Shaping a nanobody against a Rhodococcus beta-sandwich protein

The target is an LtfC/p132/Gp6 beta-sandwich domain-containing protein from Rhodococcus, possibly a single domain of it. Its site centers on two stretches of strand, Thr11 to Ala18 and Phe23 to Arg28, along with nearby nonpolar residues and loops.

Target sequence: MSTNQIGLTPTECKLVLATGGDFQWTFRYDGGNYPAGSSLYFIVGEDQWDFTISGDTATIKIESAVADLVPTQTRFRLIFKETTTPTTETVIAYGTVTRVGR

Starting nanobody: QVQLQESGGGLVQAGGSLRLSCAASGNTSRILIMGWYRQAPGKEREFVAGILPSGLVDYADSVKGRFTISRDNAKNTVYLQMNSLKPEDTAVYYCAVASVFVGSSFENFDYWGQGTQVTVSS

The predicted pose of the binder on its target:
């Protein structure tokens, strides 16, 4: 993140889940590795879907068996957490799930 | 509606650099992802790079280490710095934006620019 994050407004958007389909994303940290102890995750309803971080790469894959259980209109957030003192959490995006199928 | 205006394309020798820009206008408040695709003659459009408002990115393997995507959230503008250009980078480059997280990766972009030609000569 930049040295000054004042005013970063989370983006309201949809998390689109296709019935029978996996949900998979990769995000890289710009300019090097993810900071040690950082985490990137979705909160989907009451569940936490963690990215696996390795070096500069964060990858998530949610199998359809799990993703299919999420109802439309379930609220979500995408959060980047840094283990600073005190801990810093940034909400990158938020909104609701839209389920699509056939 | 979102309108996208690309600029910065052109002719360059192999090993050279170009910087593409794309400004978004219209209903920009829900732009989540900004990115670049390219299409060479006779080939399918392929992902080049994408970026979130937070600065998190992704790149196609073929351009990683040579291309850098960046974004100015205040100007709703995305940039692609292309270094160490190769003849195989020759293509029409398209700016694209999305307002959703969908399925598997950078697949469903809501709006596309008209494209800008990049030609890399040897």
């Amino acid at each position: 993140m930049s040295t000054n994050q004042i005013g970063l407004t989370p983006t309201e958007c949809k998390l689109v889940l296709a019935t029978g389909g996996d949900f998979q994303w990769t995000f890289r940290y710009d300019g090097g590795n993810y900071p040690a102890g950082s985490s990137l995750y979705f909160i989907v309803g009451e569940d936490q879907w963690d990215f696996t971080i390795s070096g500069d790469t964060a990858t998530i894959k949610i199998e359809s068996a799990v993703a299919d259980l999420v109802p439309t209109q379930t609220r979500f957030r995408l959060i980047f957490k840094e283990t600073t003192t005190p801990t810093t959490e940034t909400v990158i995006a938020y909104g609701t799930v839209t389920r699509v199928g056939r | 509606q979102v309108q996208l205006q690309e600029s910065g394309g052109g002719l360059v020798q192999a090993g050279g650099s170009l910087r593409l820009s794309c400004a978004a206008s219209g209903n920009t408040s829900r732009i989540l992802i900004m990115g670049w695709y390219r299409q060479a003659p006779g080939k399918e459009r392929e992902f080049v790079a994408g970026i979130l408002p937070s600065g998190l990115v992704d790149y196609a393997d073929s351009v990683k280490g040579r291309f850098t995507i960046s974004r100015d959230n205040a100007k709703n503008t995305v940039y692609l710095q292309m270094n160490s250009l190769k003849p195989e980078d020759t293509a029409v480059y398209y700016c694209a934006v999305a307002s959703v997280f969908v399925g598997s990766s950078f697949e469903n972009f809501d709006y596309w620019g008209q494209g800008t030609q990049v030609t890399v000569s040897s």

Numbering runs sequentially along each chain and follows no antibody scheme. All structures here are computed, so every effect on binding is a prediction and none is a measurement. Each step mutates the best nanobody so far, the incumbent, and is compared with it.

What does Ser104→Asn do in CDR3? Computed binding stays about level. Serine grazes the target's Asp22 and Gln24, while the larger asparagine rests against Gln24. That closer contact brings no clear benefit, and the starting design remains the incumbent.

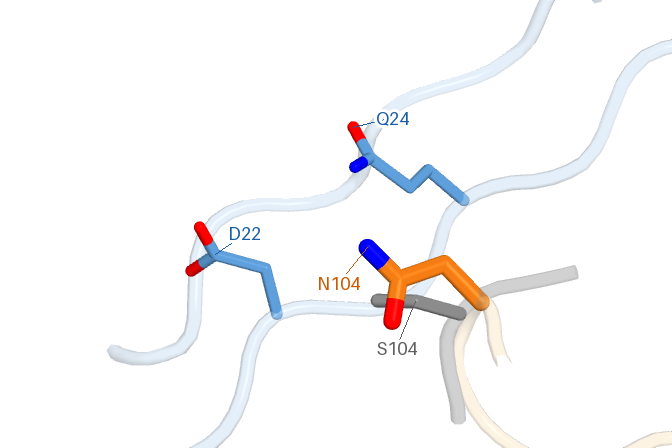
Ser104→Asn beside target Asp22 and Gln24, with the old side chain gray, the new one orange and target residues blue. Only one of the repeated predictions is pictured each time, with dashes for its possible hydrogen bonds; the description keeps to bonds found in a majority of the models.

How does the neighboring Gly103→Ser fare? The variant is a much poorer predicted binder. Glycine makes a backbone hydrogen bond with target Gln24, but with serine the complex cannot be modeled reliably. The loop, as it stands, may need glycine's flexibility or small size, and glycine stays.

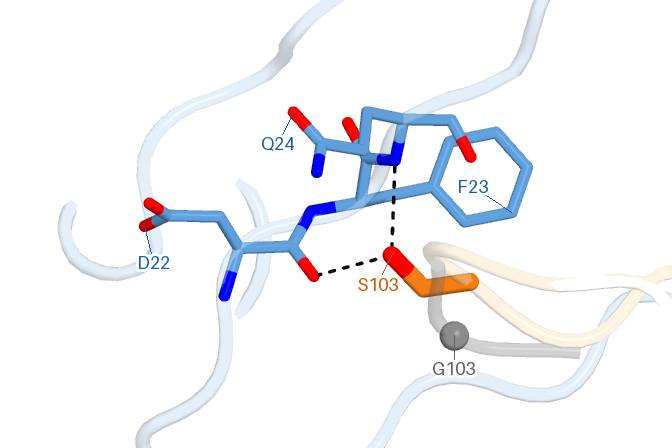
Gly103→Ser with target Asp22, Phe23 and Gln24.

What follows from Arg30→His in CDR1? Predicted affinity is essentially unchanged. Arginine forms a salt bridge with target Glu12, whereas histidine lies against that residue and hydrogen-bonds to its backbone. Binder Ser105 also settles against target Trp25. The salt bridge appears replaceable, but the incumbent holds.

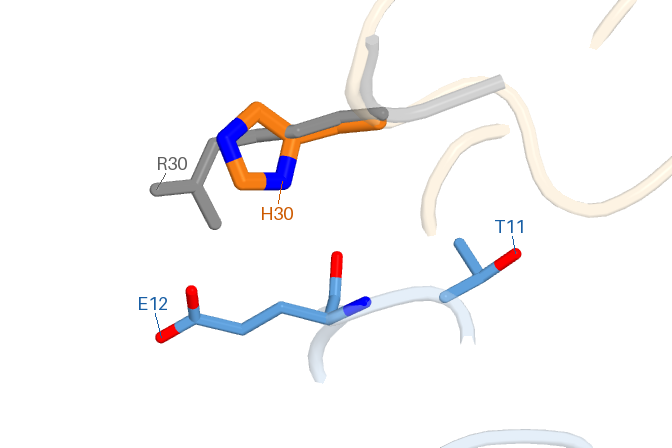
Arg30→His near target Thr11 and Glu12.

And Leu32→Arg, also in CDR1? Computed binding goes down sharply. Leucine nestles against target Thr11 and Cys13, and the arginine variant finds no convincing placement. A long, charged side chain probably suits this small, uncharged patch badly, so leucine is retained.

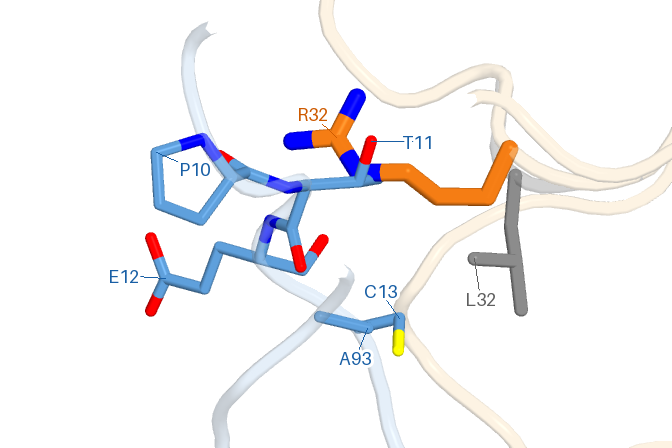
Leu32→Arg, overlaid on the earlier pose, with target Thr11, Cys13 and Ala93.

What happens with Phe101→Leu, Gly103→Leu and Ser105→Leu together in CDR3? The trio is expected to reduce affinity greatly and is dropped. Phe101 reaches into a nonpolar pocket that includes target Leu15, Phe23, Trp25, Phe27 and Phe42, while its backbone pairs with target Lys14 and Val16. Gly103 and Ser105 lie by target Gln24. No trustworthy complex emerges. Leucine might underfill the pocket or crowd the loop, but the three effects cannot be separated.

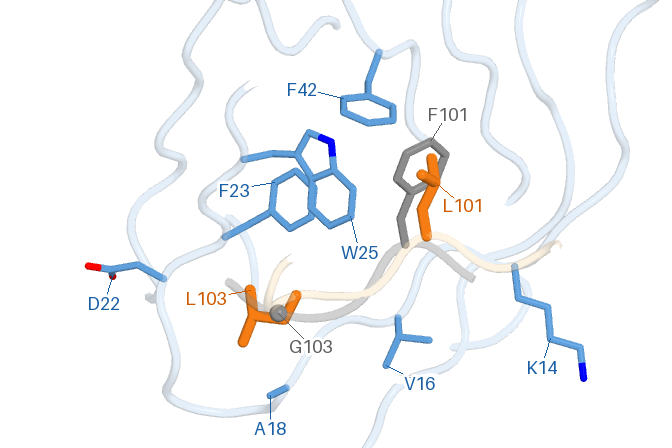
Phe101→Leu and Gly103→Leu with target Val16, Phe23, Trp25 and Phe42.

How does CDR3 respond to Ser99→Leu with Ser105→Gly? This variant is a better predicted binder and becomes the incumbent. Position 99 only brushes target Cys13 and Lys14, before and after. Gly105 makes a backbone hydrogen bond with target Gln24 as binder Gly103 loses its own, and binder Ser104 moves against Gln24. Binder Lys64 and Phe101 slip away from target Arg28 and Ala93, respectively. Glycine may let the loop meet the strand more comfortably, though neither mutation is tested alone.

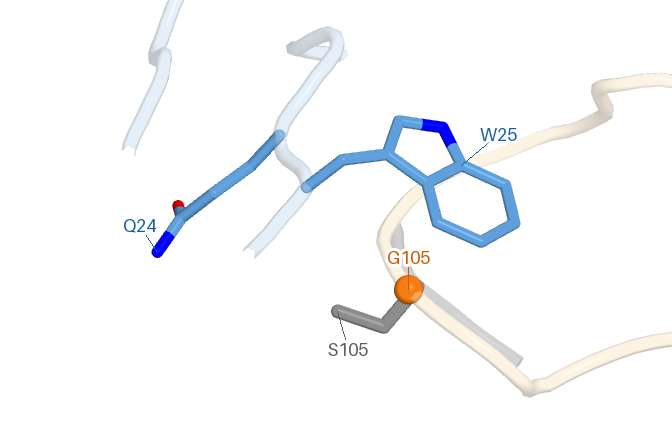
Ser105→Gly beside target Gln24 and Trp25.

What is the effect of Phe101→Lys alone? Predicted affinity falls steeply, and phenylalanine stays. Its ring lies among the target's aromatic and aliphatic side chains, while the lysine variant cannot be placed with confidence. Burying a charge without a partner is costly, and lysine lacks a broad ring. Together with the earlier leucine variant, this suggests that Phe101 anchors the interface.

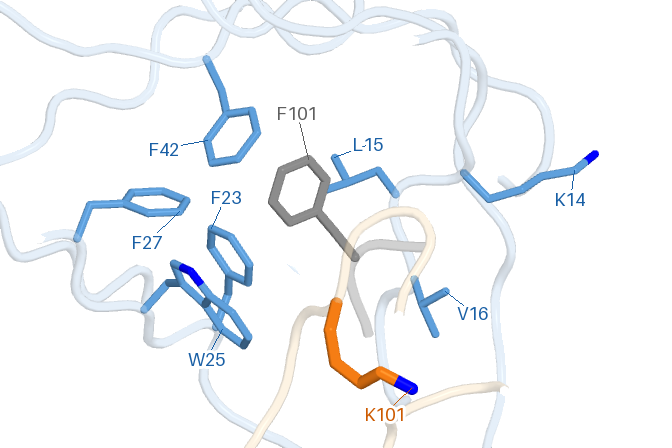
Phe101→Lys among target Leu15, Phe23, Trp25, Phe27 and Phe42.

Where do Ile33→Gly in CDR1 and Leu52→Arg in CDR2 lead? They give a far poorer predicted binder, which is set aside. Ile33 covers target Trp25 and Leu52 covers target Phe27, but the variant's position is uncertain. One mutation removes a nonpolar side chain and the other brings charge to a nonpolar surface, so either could be responsible.

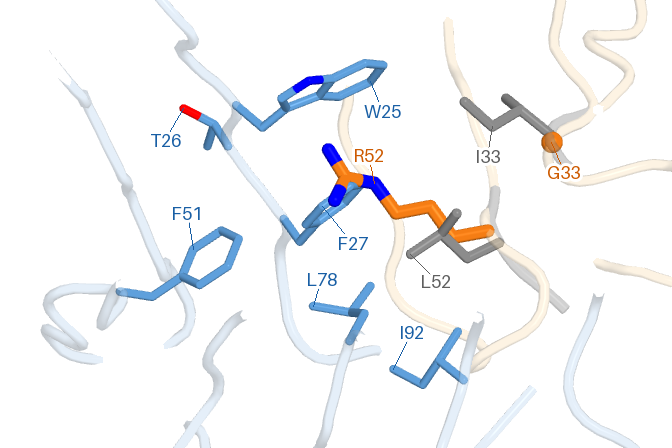
Ile33→Gly and Leu52→Arg, overlaid on the earlier pose, with target Trp25 and Phe27.

What about Leu32→Gly? Computed binding drops a long way, so Leu32 stays. Glycine has no side chain to lay against target Thr11 and Cys13, and no dependable complex forms in the model. Since arginine also fares badly, the position probably needs moderate nonpolar bulk, whether for contact or for shaping CDR1.

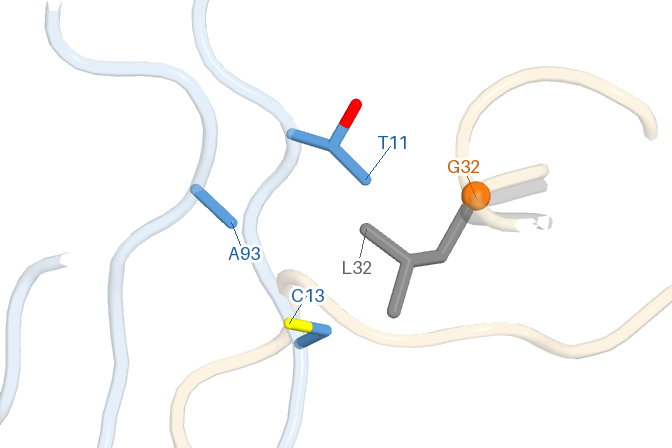
Leu32→Gly, overlaid on the earlier pose, with target Thr11, Cys13 and Ala93.

What does Arg30→His do in the current incumbent? Again, predicted binding hardly moves. Arginine now only skims target Thr11 and Glu12, while histidine contacts Glu12 and hydrogen-bonds to its backbone. The position seems to accept either residue, and the incumbent is unchanged.

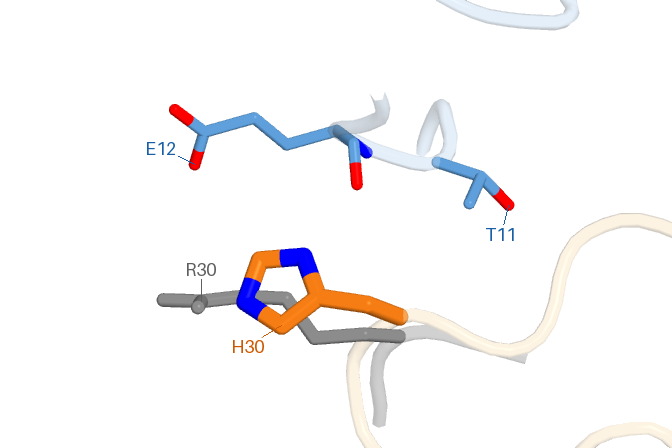
Arg30→His alongside target Thr11 and Glu12.

How does Ser54→Gln play out in CDR2? It is expected to reduce affinity substantially and is not kept. Serine sits against target Ile92, and glutamine reaches Thr90 as well. Binder Leu56 trades target Tyr29 for Ile92, while binder Gly103 gains a backbone hydrogen bond to target Trp25. These contacts do not readily explain so large a loss, although the longer side chain may nudge CDR2 out of place.

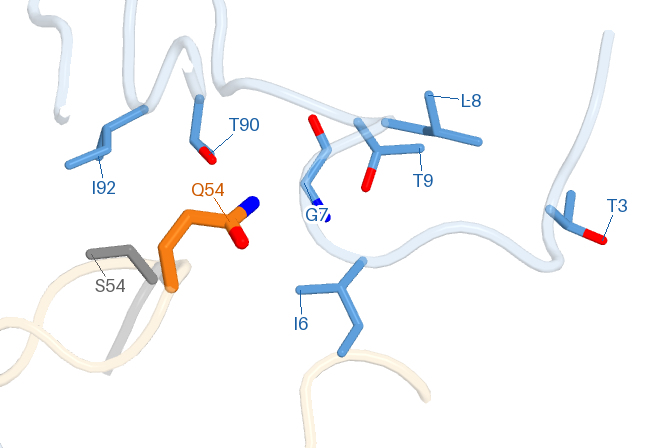
Ser54→Gln with target Thr90, Ile92 and the nearby Ile6 to Thr9.

What comes of Val57→Ile in CDR2 with Phe106→Leu in CDR3? Computed binding goes down heavily, and both are discarded. Val57 leans on target Arg28 and pairs with its backbone, while Phe106 lies against target Trp25 and Phe27. The variant yields no reliable arrangement. Losing an aromatic ring is a plausible cause, but isoleucine's extra bulk cannot be excluded.

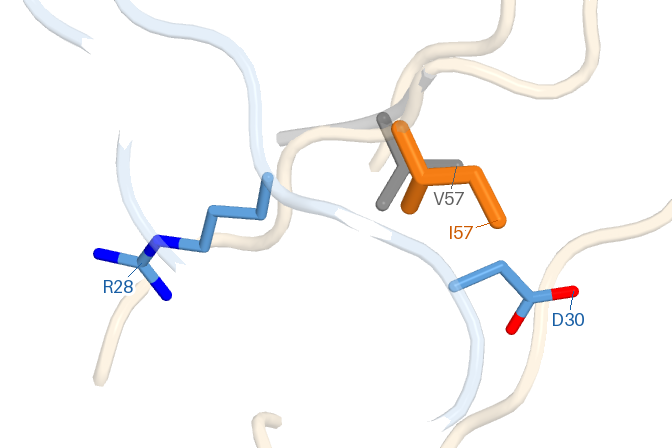
Val57→Ile next to target Arg28 and Asp30.

What do Arg30→His, Val57→Glu and Val102→Gly do across the three CDRs? Computed binding goes up, and all three enter the incumbent. His30 only skims target Thr11 and Glu12, as arginine did. Glu57 keeps the backbone bond to target Arg28, whose positive charge may offset a new approach to the negative target Asp30.

Gly102 exchanges valine's contact with target Val16 for a backbone hydrogen bond to target Trp25, and binder Gly103 now pairs with both Val16 and Gln24. Binder Phe101 and Ser104 lose touch with target Cys13 and Gln24, respectively. Closer backbone pairing could explain the gain, but no single mutation can be credited.

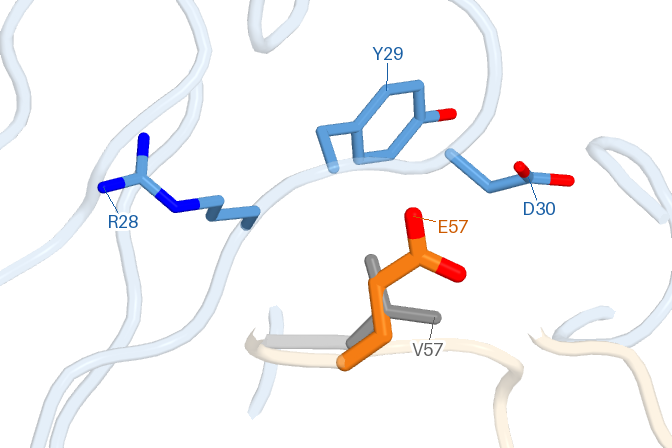
Val57→Glu with target Arg28, Tyr29 and Asp30.

How does Gly103→Ser fare in this loop? It is expected to enhance affinity and is carried forward. Serine keeps glycine's backbone bonds to target Val16 and Gln24, so the contacts do not explain the gain. The same mutation was strongly unfavorable in the starting design. With glycines now at 102 and 105, the loop may have the freedom to accommodate serine and benefit from its stiffer backbone.

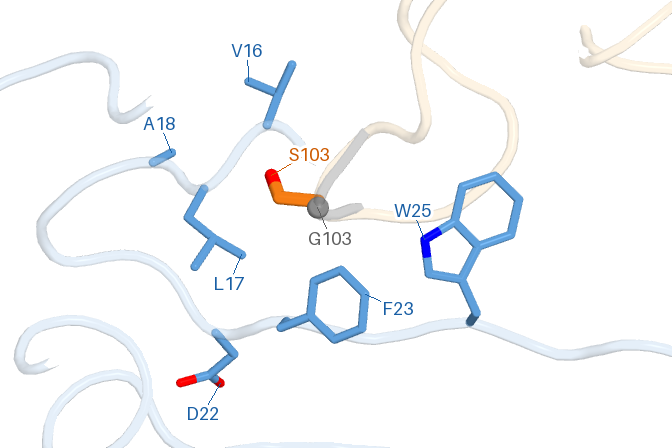
Gly103→Ser with target Val16, Asp22, Phe23 and Trp25.

What happens with His30→Arg, Leu99→Trp and Ser103→Tyr? The result is a much poorer predicted binder, and the incumbent stands. His30 hydrogen-bonds to the backbone of target Glu12, Leu99 grazes target Cys13 and Lys14, and Ser103 pairs with target Val16 and Gln24. The variant has no credible docked structure. Exchanges at position 30 were neutral earlier, so crowding by one or both large CDR3 rings is the likelier cause.

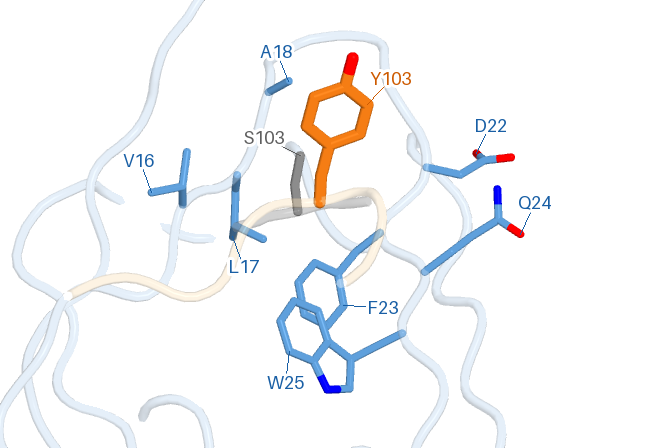
Ser103→Tyr with target Val16, Phe23, Gln24 and Trp25.

And Val100→Ser in CDR3? This gives a better predicted binder, which takes over as the incumbent. Valine touches target Val16, whereas serine lies against target Lys14. Next door, binder Phe101 gains target Cys13, Phe76 and Ala93 while leaving Leu15. Binder Ser103 loses its bond to target Val16, and binder Asp58 parts from target Thr26. A small polar residue may suit the lysine's surroundings and let the phenylalanine seat more favorably.

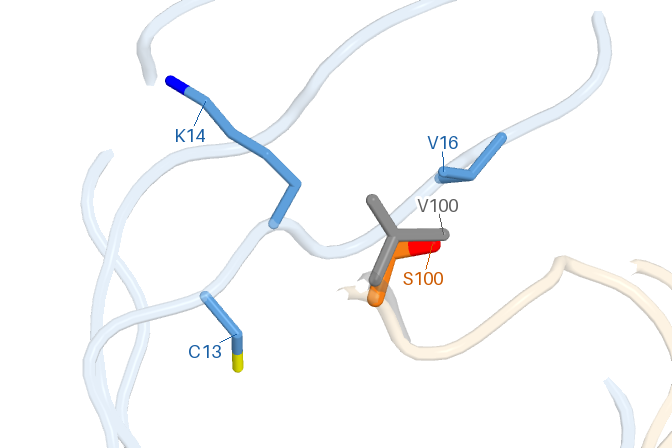
Val100→Ser beside target Cys13, Lys14 and Val16.

What results from Gly102→Ser with Phe106→Leu? Predicted affinity declines markedly, so neither is kept. Ser102 preserves the backbone bond to target Trp25, but Leu106 touches only Trp25, where phenylalanine also reached Phe27. Binder Ser103 switches from target Gln24 to Val16, Phe101 picks up target Leu15 and Phe23, and CDR2 loses some contact with target Arg28 and Asp30. Reduced aromatic coverage may matter, as may a less flexible position 102.

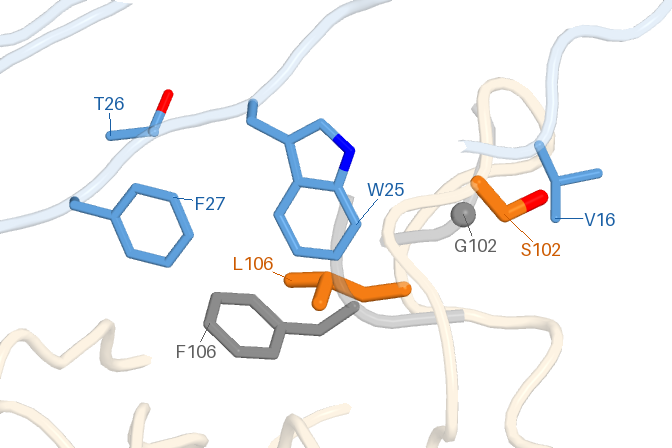
Gly102→Ser and Phe106→Leu with target Val16, Trp25, Thr26 and Phe27.

How does the design respond to Leu56→Pro in CDR2 with Phe106→Tyr? Computed binding goes down by a wide margin, and the incumbent remains. Leu56 fits among target Phe27, Tyr29, Tyr34 and Leu40, but proline reaches only Phe27, and binder Glu57 no longer leans on target Arg28. Tyr106 keeps target Trp25 but loses Phe27. Both mutations thin the nonpolar contacts, and proline may also distort the backbone, so their shares are unresolved.

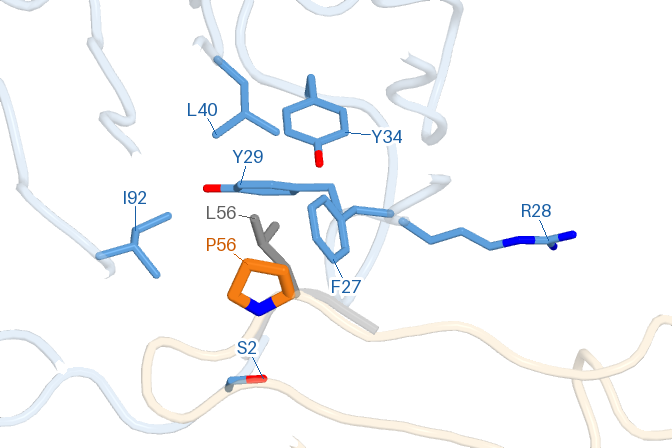
Leu56→Pro with target Phe27, Tyr29, Tyr34 and Leu40.

What do Leu32→Glu, Ser54→Asp and Asp58→Arg do in CDR1 and CDR2? They are expected to reduce affinity severely and are not adopted. Leu32 rests on target Thr11 and Cys13, Ser54 meets target Ile92, and Asp58 forms a salt bridge with target Arg28. The variant cannot be positioned reliably. Two charges arrive at uncharged patches and a third could repel Arg28, so any of them might contribute.

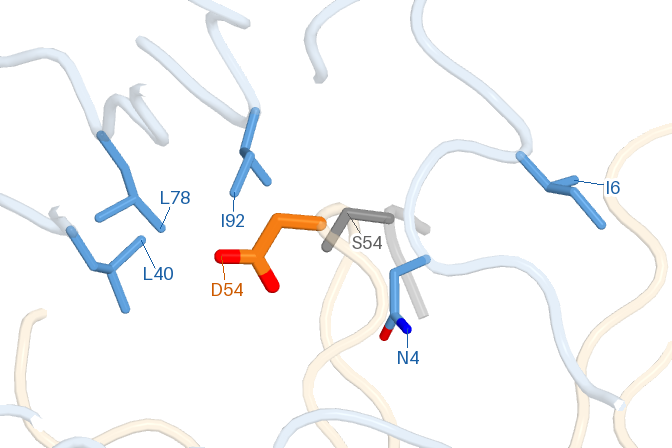
Ser54→Asp, overlaid on the earlier pose, with target Leu40, Leu78 and Ile92.

The best design overall is the incumbent formed at the Val100→Ser step. It carries Arg30→His, Val57→Glu, Ser99→Leu, Val100→Ser, Val102→Gly, Gly103→Ser and Ser105→Gly. It is a far better predicted binder than the starting nanobody, with a confidently modeled interface.

Final nanobody: QVQLQESGGGLVQAGGSLRLSCAASGNTSHILIMGWYRQAPGKEREFVAGILPSGLEDYADSVKGRFTISRDNAKNTVYLQMNSLKPEDTAVYYCAVALSFGSSGFENFDYWGQGTQVTVSS

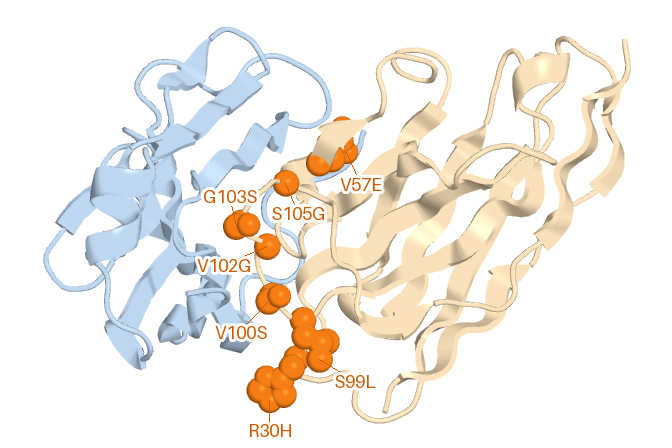
The whole final complex, with the target pale blue, the binder pale orange and side chains that differ from the start as orange spheres.

For this target, the predictions favor a nonpolar anchor set in a loop of small residues. Binder Phe101 fills the pocket by target Trp25, Phe27 and Phe42, and binder Leu32 covers target Thr11 and Cys13. Binder Ile33, Leu52, Leu56 and Phe106 extend the nonpolar coverage and look worth keeping, although they are only ever mutated in combinations.

Around the anchor, the models prefer serine at binder positions 100 and 103, with glycine at 102 and 105, in a loop whose backbone bonds to target Lys14, Val16, Gln24 and Trp25. Serine at 103 helps only in the remodeled design. In CDR2, they favor a small Ser54, a backbone bond from position 57 to target Arg28 and, more tentatively, the Asp58 salt bridge. Binder positions 30 and 104 tolerate the swaps tried alone. The predictions argue against putting charge on the nonpolar patches, stripping side chains from them, lengthening position 54 or crowding CDR3 with bulky additions.